Biochemist: The target is a STAS/SEC14 domain-containing protein from Corallincola.

Target sequence: MNQESLAAHGQWKFAVENNLMMLTVSGSFNSQGIQLMHKSIALQLADQRYIPDKAYVDAGHWALSTPDSEDAVRHLHARMKQIGLRRVAYVIANVHIRKMVLEQLWQAHPEVKRGYFSTPQEALNWLNNDNQCDLTG

Starting minibinder sequence: SLYRFRGATDEQQAILDELLEVAEAKTDELRASTEAKGPLTEEEDERLWAVEFRARQIAPRAVRELKDGASYDVVEEALEEIDELVESN

Predicted starting complex, target first:
Amino acid sequence: MNQESLAAHGQWKFAVENNLMMLTVSGSFNSQGIQLMHKSIALQLADQRYIPDKAYVDAGHWALSTPDSEDAVRHLHARMKQIGLRRVAYVIANVHIRKMVLEQLWQAHPEVKRGYFSTPQEALNWLNNDNQCDLTG
Amino acid sequence: SLYRFRGATDEQQAILDELLEVAEAKTDELRASTEAKGPLTEEEDERLWAVEFRARQIAPRAVRELKDGASYDVVEEALEEIDELVESN
Repeated sequence: MNQESLAAHGQWKFAVENNLMMLTVSGSFNSQGIQLMHKSIALQLADQRYIPDKAYVDAGHWALSTPDSEDAVRHLHARMKQIGLRRVAYVIANVHIRKMVLEQLWQAHPEVKRGYFSTPQEALNWLNNDNQCDLTG
Repeated sequence: SLYRFRGATDEQQAILDELLEVAEAKTDELRASTEAKGPLTEEEDERLWAVEFRARQIAPRAVRELKDGASYDVVEEALEEIDELVESN
């Protein structure tokens, strides 16, 4: 019996496209859902010849995760930093509340730059323009 | 399987799944033996994960070679590479 099939909650889709990690998440995740997503992402990255250092996350339909999932999310963030992630752009609804939650989950890794946007176009533009000598504070 | 290798035959996919299972089992043993000596430091945890990730890379590489016409010897070589990686860490 697969433990993940018994209890995991949350939906995701992951791919590497255009030298970006592309993730869409929806629903409410519990710890087992985050762990299953993490395993799936790691397997797909292990198949890549070159691992991107930028990620795009569409979280527009993401419901807040249960408190028990926070350690699993911090673990995923640590692994993404370890593998070389430098920038992540989020598309989120209700930017202020979601931004606060995500900043707390990224607190151990201030070197990973984060952007928060209400539209995919803004998020992708931010990821592309970072490589053009943009002065940011 | 959490991952379908693009363009693989059913036999090649089964080989991929078995190699990934072996990599996971052997790196799980390494992690468990390290944890038996006491709680992992952050440095030990990072090292173990790097080994786990490198072990996962071996399977798709071997199956890609099979897709390109390599002999089944690459499967045995992949198993040996997993063993060597784990034993050296």

Structural biologist: Every structure and change in binding I describe is a prediction, not a measurement.

Biochemist: Does F5M reduce the binder's affinity for the target?

Structural biologist: No, it raises predicted affinity greatly. Phe5, in the binder's N-terminal loop, rests against target Asp47, whereas Met5 only grazes it. Meanwhile, binder Leu2 gains contact with target Ser40, so the flexible methionine may let the loop settle better. This mutant becomes the current lead.

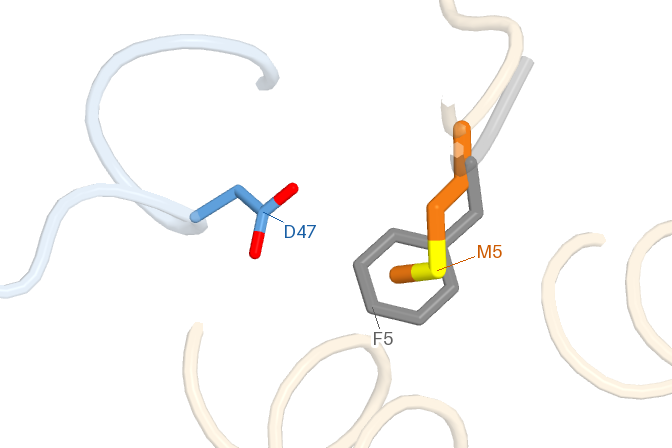
F5M beside target Asp47, with the old side chain in gray, the new one in orange and the target in blue. Dashes in these pictures mark polar contacts in a single prediction; only those that persist from model to model count as bonds in the text.

Biochemist: What is the impact of D28E on binding strength?

Structural biologist: Predicted strength is essentially unaffected. Neither acid at this site in the binder's first helix holds a contact with the target. Binder Arg56 loses touch with target Leu43, at no apparent cost. The current lead stays.

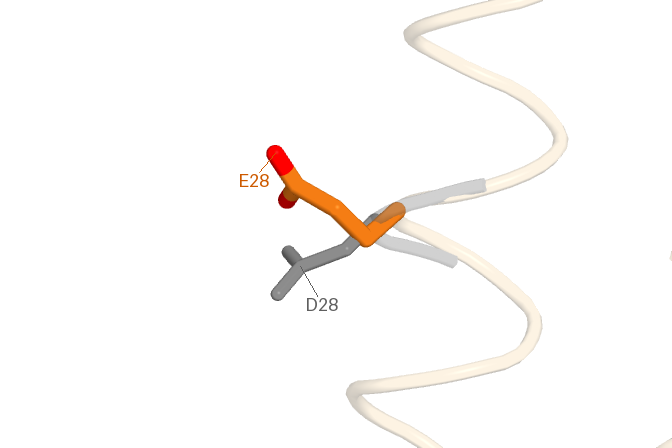
D28E, with no target residue near enough to draw.

Biochemist: Does S1P/D10P improve complementarity at the interface?

Structural biologist: Predicted binding improves, though the contacts don't explain it: neither position engages the target before or after. Proline restricts the backbone and might steady the binder's N-terminus or the start of its first helix. I can't credit either mutation alone, and both carry forward.

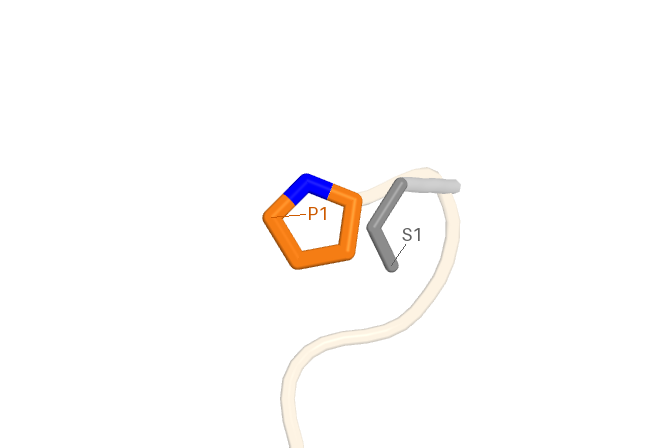
S1P, with no target residue close enough to show.

Biochemist: Is R56Y something I'd regret ordering, binding-wise?

Structural biologist: No, it improves modelled binding. Arg56, in the binder's second helix, lies against target Leu43. Tyr56 keeps that contact and adds target Lys39. Its ring probably offers a broader surface to the leucine and the lysine's hydrocarbon stem. The mutation joins the current lead.

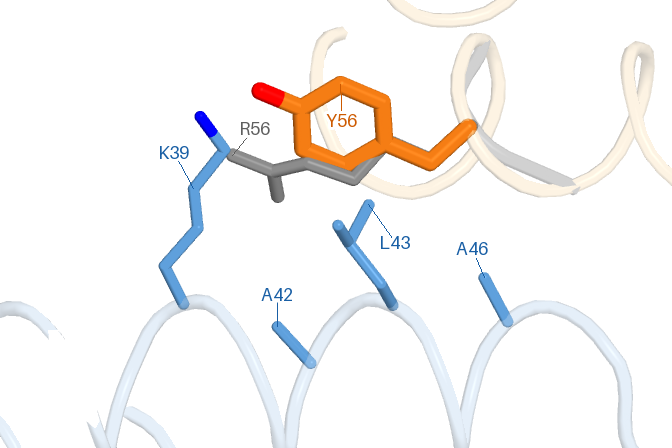
R56Y with target Lys39, Ala42, Leu43 and Ala46.

Biochemist: True or false: L2S would boost affinity.

Structural biologist: False; predicted affinity goes down. In the current lead, loop residue Leu2 nestles among target Leu36, Lys39, Ser40 and Leu43. Ser2 keeps none of these contacts, presumably being too short and polar to cover this largely greasy patch. Leu2 stays.

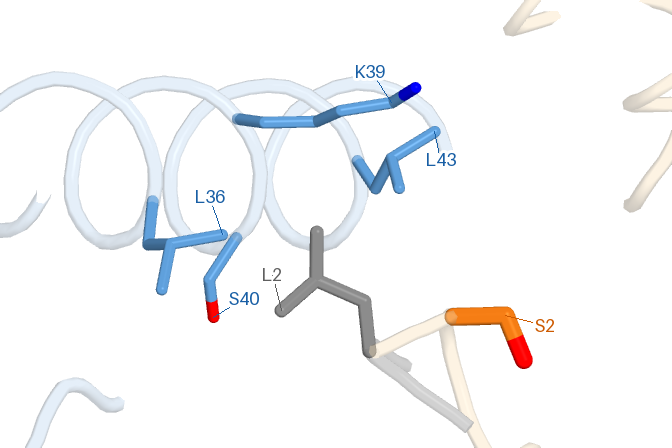
L2S with target Leu36, Lys39, Ser40 and Leu43.

Biochemist: Does A50T reduce affinity?

Structural biologist: No, it leaves computed affinity about as it is. Ala50, in the binder's second helix, only brushes target Gln82, while Thr50 hydrogen-bonds to it. Binder Glu42 also gains a salt bridge to target Arg79, binder Asp45 bonds to target His75, and binder Arg31 no longer sits near Arg79's like charge. Such polar gains may do little more than repay the cost of shedding water. The mutation isn't kept.

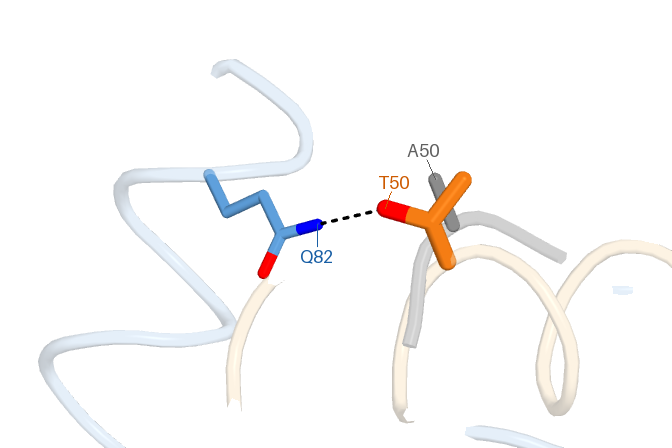
A50T beside target Gln82.

Biochemist: How does L2F/L20P affect binding strength?

Structural biologist: Predicted strength decreases. Phe2 loses the patch Leu2 covered, and Pro20, in the binder's first helix, loses Leu20's contact with target Leu43. Binder Tyr3 also gives up target Leu43 and Gln44 and its hydrogen bond to Asp47. New contacts from binder Glu24 and Asp28, mainly to target Lys39, don't compensate. The ring may fit poorly, or proline may distort the helix; neither is adopted.

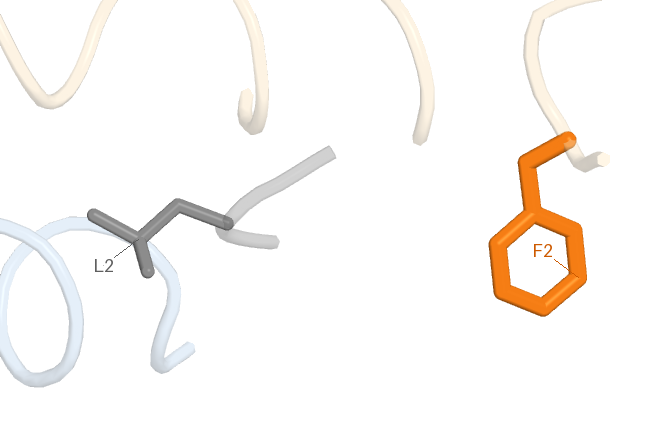
L2F, with the old binder laid onto the new pose and no target residue near enough to draw.

Biochemist: Does M5D/F53M make the interface more complementary?

Structural biologist: No, predicted binding worsens sharply, and the current lead stands. The mutant can't be placed reliably on the target, so its contacts are unknown. Phe53, in the binder's second helix, normally sits among target Leu45, Ala46, Ile51 and Ile83. Methionine might fill that hydrophobic site less well, and binder Asp5 might repel target Asp47, which Met5 skims. I can't separate the effects.

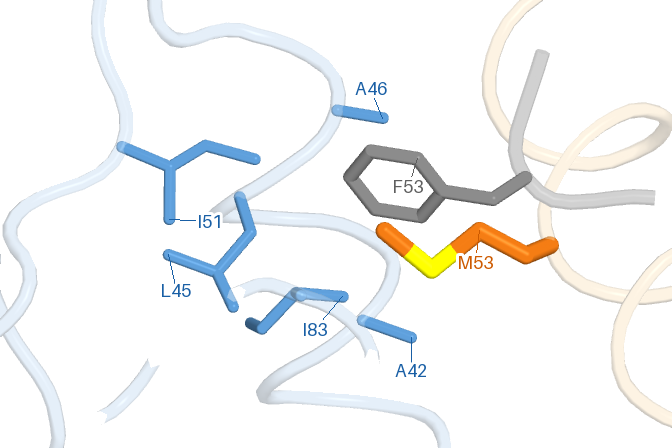
F53M with target Ala42, Leu45, Ala46, Ile51 and Ile83.

Biochemist: Would I regret ordering Y3R/E24D?

Structural biologist: Probably; binding is expected to get much worse. Tyr3, in the binder's loop, lies against target Leu43, Gln44 and Asp47 and hydrogen-bonds to Asp47. Arg3 offers only a salt bridge to Asp47. In the first helix, Asp24 preserves Glu24's salt bridge to target Lys39. Despite polar gains elsewhere, binder Leu2 loses target Leu36 and Lys39, and binder Leu20 loses target Leu43. Lost packing seems the likely cost, and both mutations are dropped.

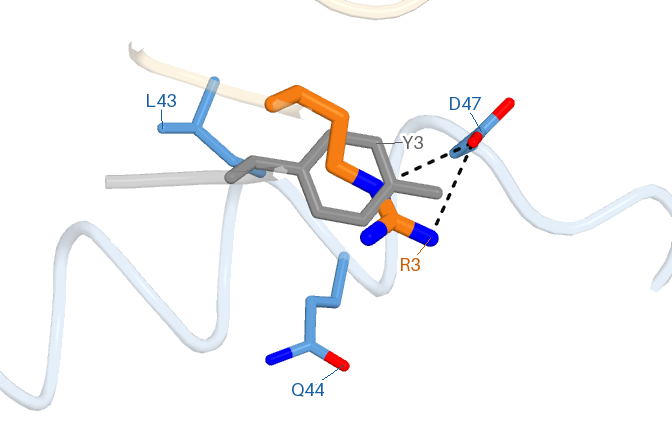
Y3R with target Leu43, Gln44 and Asp47.

Biochemist: True or false: Y3N would raise affinity.

Structural biologist: False; modelled affinity falls steeply. Asn3 hardly reaches the tyrosine's partners and loses the hydrogen bond. Binder Leu2 also comes away from target Leu36, Lys39 and Leu43, and new polar contacts elsewhere don't rescue it. This single mutation suggests that Tyr3 both grips the target and positions its neighbor, so Tyr3 stays.

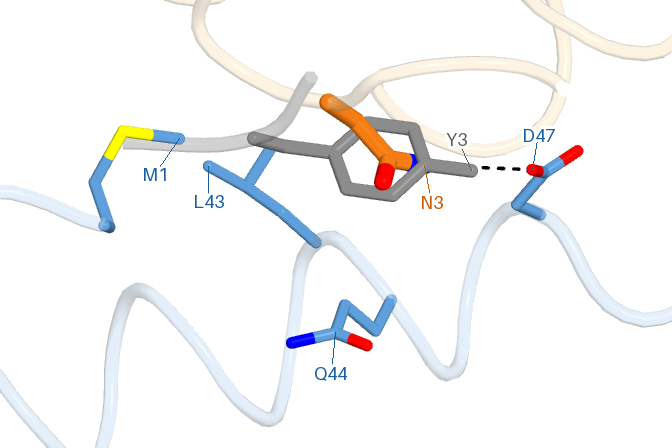
Y3N with target Met1, Leu43, Gln44 and Asp47.

Biochemist: Does E46D lower affinity?

Structural biologist: No, predicted affinity stays about level. Glu46, in the binder's second helix, leans on target Gln82 and makes a backbone hydrogen bond with it. Asp46 keeps the bond and trades the packing for a salt bridge to target Arg79, apparently an even exchange. The current lead is unchanged.

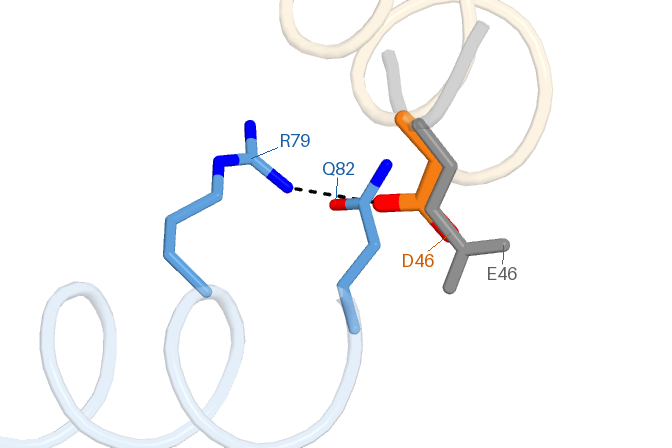
E46D with target Arg79 and Gln82.

Biochemist: What does L20Y do to binding strength?

Structural biologist: Computed strength is about the same. Binder Tyr20 meets target Leu43 as Leu20 does, although binder Leu2 loses its own contact there. The position seems to accommodate a larger side chain without profiting from it, so Leu20 remains.

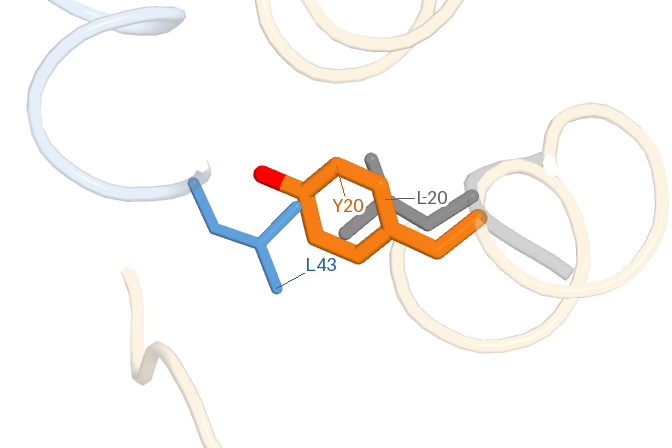
L20Y beside target Leu43.

Biochemist: Does F53W improve the fit with the target?

Structural biologist: No, predicted binding is far worse. Trp53 retains target Leu45, Ala46 and Ile83 and adds Ala42, but loses Ile51. Binder Glu46 also loses its hold on target Gln82. I infer that the larger ring can't seat as phenylalanine does and nudges the helix. Phe53 stays.

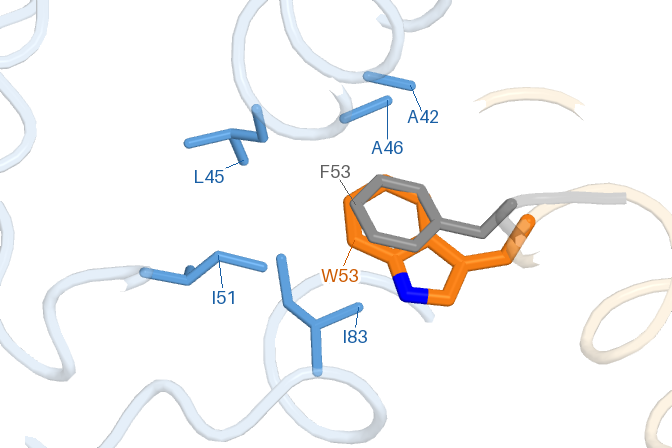
F53W with target Ala42, Leu45, Ala46, Ile51 and Ile83.

Biochemist: Is E46Q an order I'd regret?

Structural biologist: Not really; expected binding is practically unchanged. Gln46 keeps both the packing and the backbone hydrogen bond with target Gln82, suggesting that this binder position doesn't need a charge. The current lead keeps Glu46.

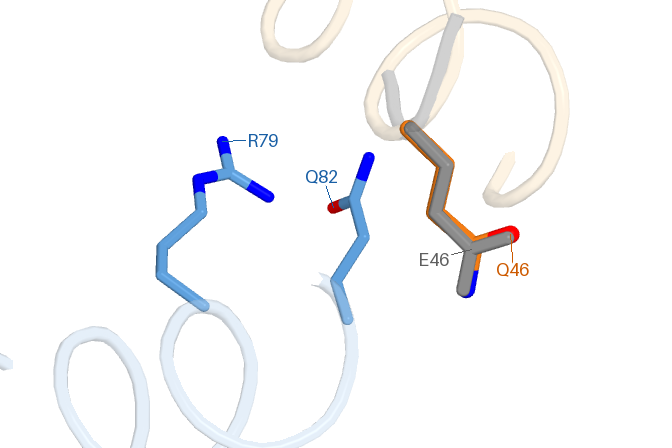
E46Q with target Arg79 and Gln82.

Biochemist: True or false: A50P would increase affinity.

Structural biologist: False; predicted affinity drops a long way. Pro50 makes fuller contact with target Gln82 than Ala50 does, while binder Glu46 stops leaning on that residue. Since threonine is tolerated here, the likelier problem is the backbone: proline lacks the amide hydrogen a helix needs and may kink it. Ala50 stays.

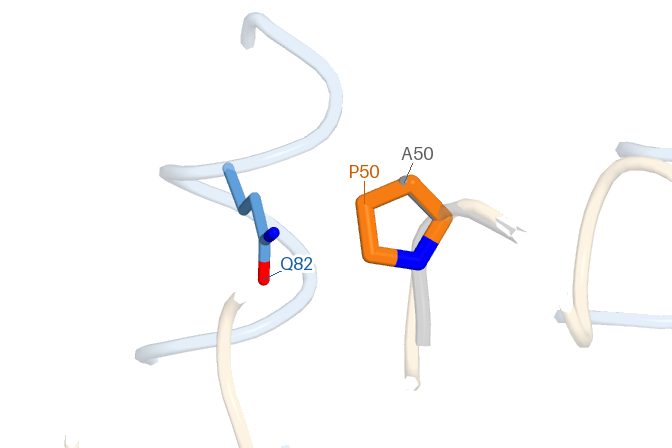
A50P beside target Gln82.

Biochemist: Does F53Y/R64N reduce affinity?

Structural biologist: Yes, it reduces predicted affinity greatly. Tyr53 gains target Ala42 and a hydrogen bond to the backbone of target Leu45 but, like tryptophan, loses Ile51. Farther along the binder's second helix, Asn64 replaces Arg64's salt bridge to target Asp47 with a hydrogen bond. Either change could be responsible, and polar gains at target His75 and Arg79 don't offset the loss. Neither carries forward.

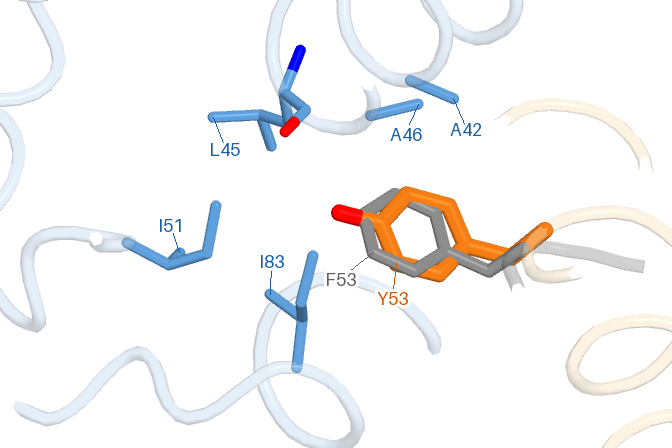
F53Y with target Ala42, Leu45, Ala46, Ile51 and Ile83.

Biochemist: What is the effect of Q57W/R64Y on binding strength?

Structural biologist: Modelled strength decreases sharply. In the current lead's second helix, Gln57 touches target Ala46 and Arg64 pairs with target Asp47. The mutant has no trustworthy bound arrangement, so crowding by the rings and loss of the charge pair are only possible explanations. Both mutations are left out.

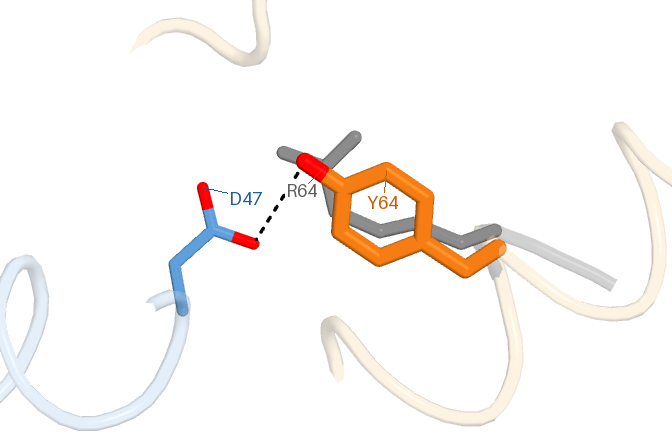
R64Y beside target Asp47.

Biochemist: Which design comes out best overall?

Structural biologist: The one carrying S1P/F5M/D10P/R56Y. It is predicted to bind far better than the starting design, and its interface is modelled with confidence.

Final sequence: PLYRMRGATPEQQAILDELLEVAEAKTDELRASTEAKGPLTEEEDERLWAVEFRAYQIAPRAVRELKDGASYDVVEEALEEIDELVESN

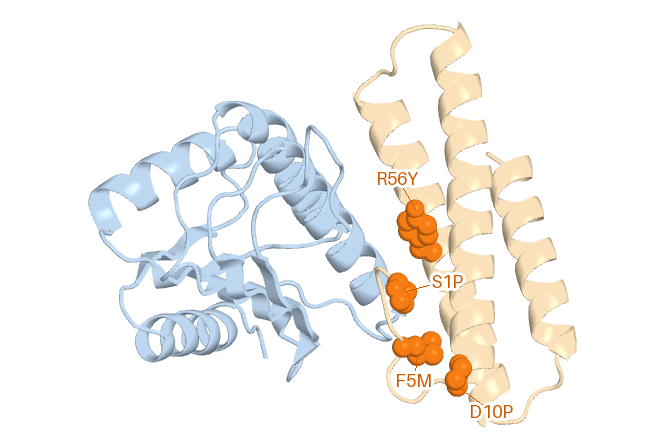
The whole final complex, with the target in pale blue, the binder in pale orange and the side chains that differ from the start as orange spheres.

Biochemist: So what does this target want from a binder?

Structural biologist: The predictions favor well-fitted cover for two hydrophobic patches. Around target Leu36, Lys39 and Leu43, that means leucine at binder position 2, tyrosines at 3 and 56, and leucine or tyrosine at 20. At target Leu45, Ala46, Ile51 and Ile83, it means phenylalanine at binder position 53, with binder Trp49 alongside covering target Arg79, Gln82 and Ile83. Methionine is favored over phenylalanine at binder position 5, and prolines at 1 and 10 help when introduced together.

Salt bridges flank these patches, from binder Glu24, Asp45 and Arg64 to target Lys39, Arg79 and Asp47 respectively, though their individual worth is untested. Binder position 46 accepts glutamate, aspartate or glutamine, and extra polar contacts near target Arg79 and Gln82 bring no clear predicted gain. In the binder, the predictions argue against small polar residues at 2 or 3, a larger ring at 53, and proline in the middle of a contacting helix.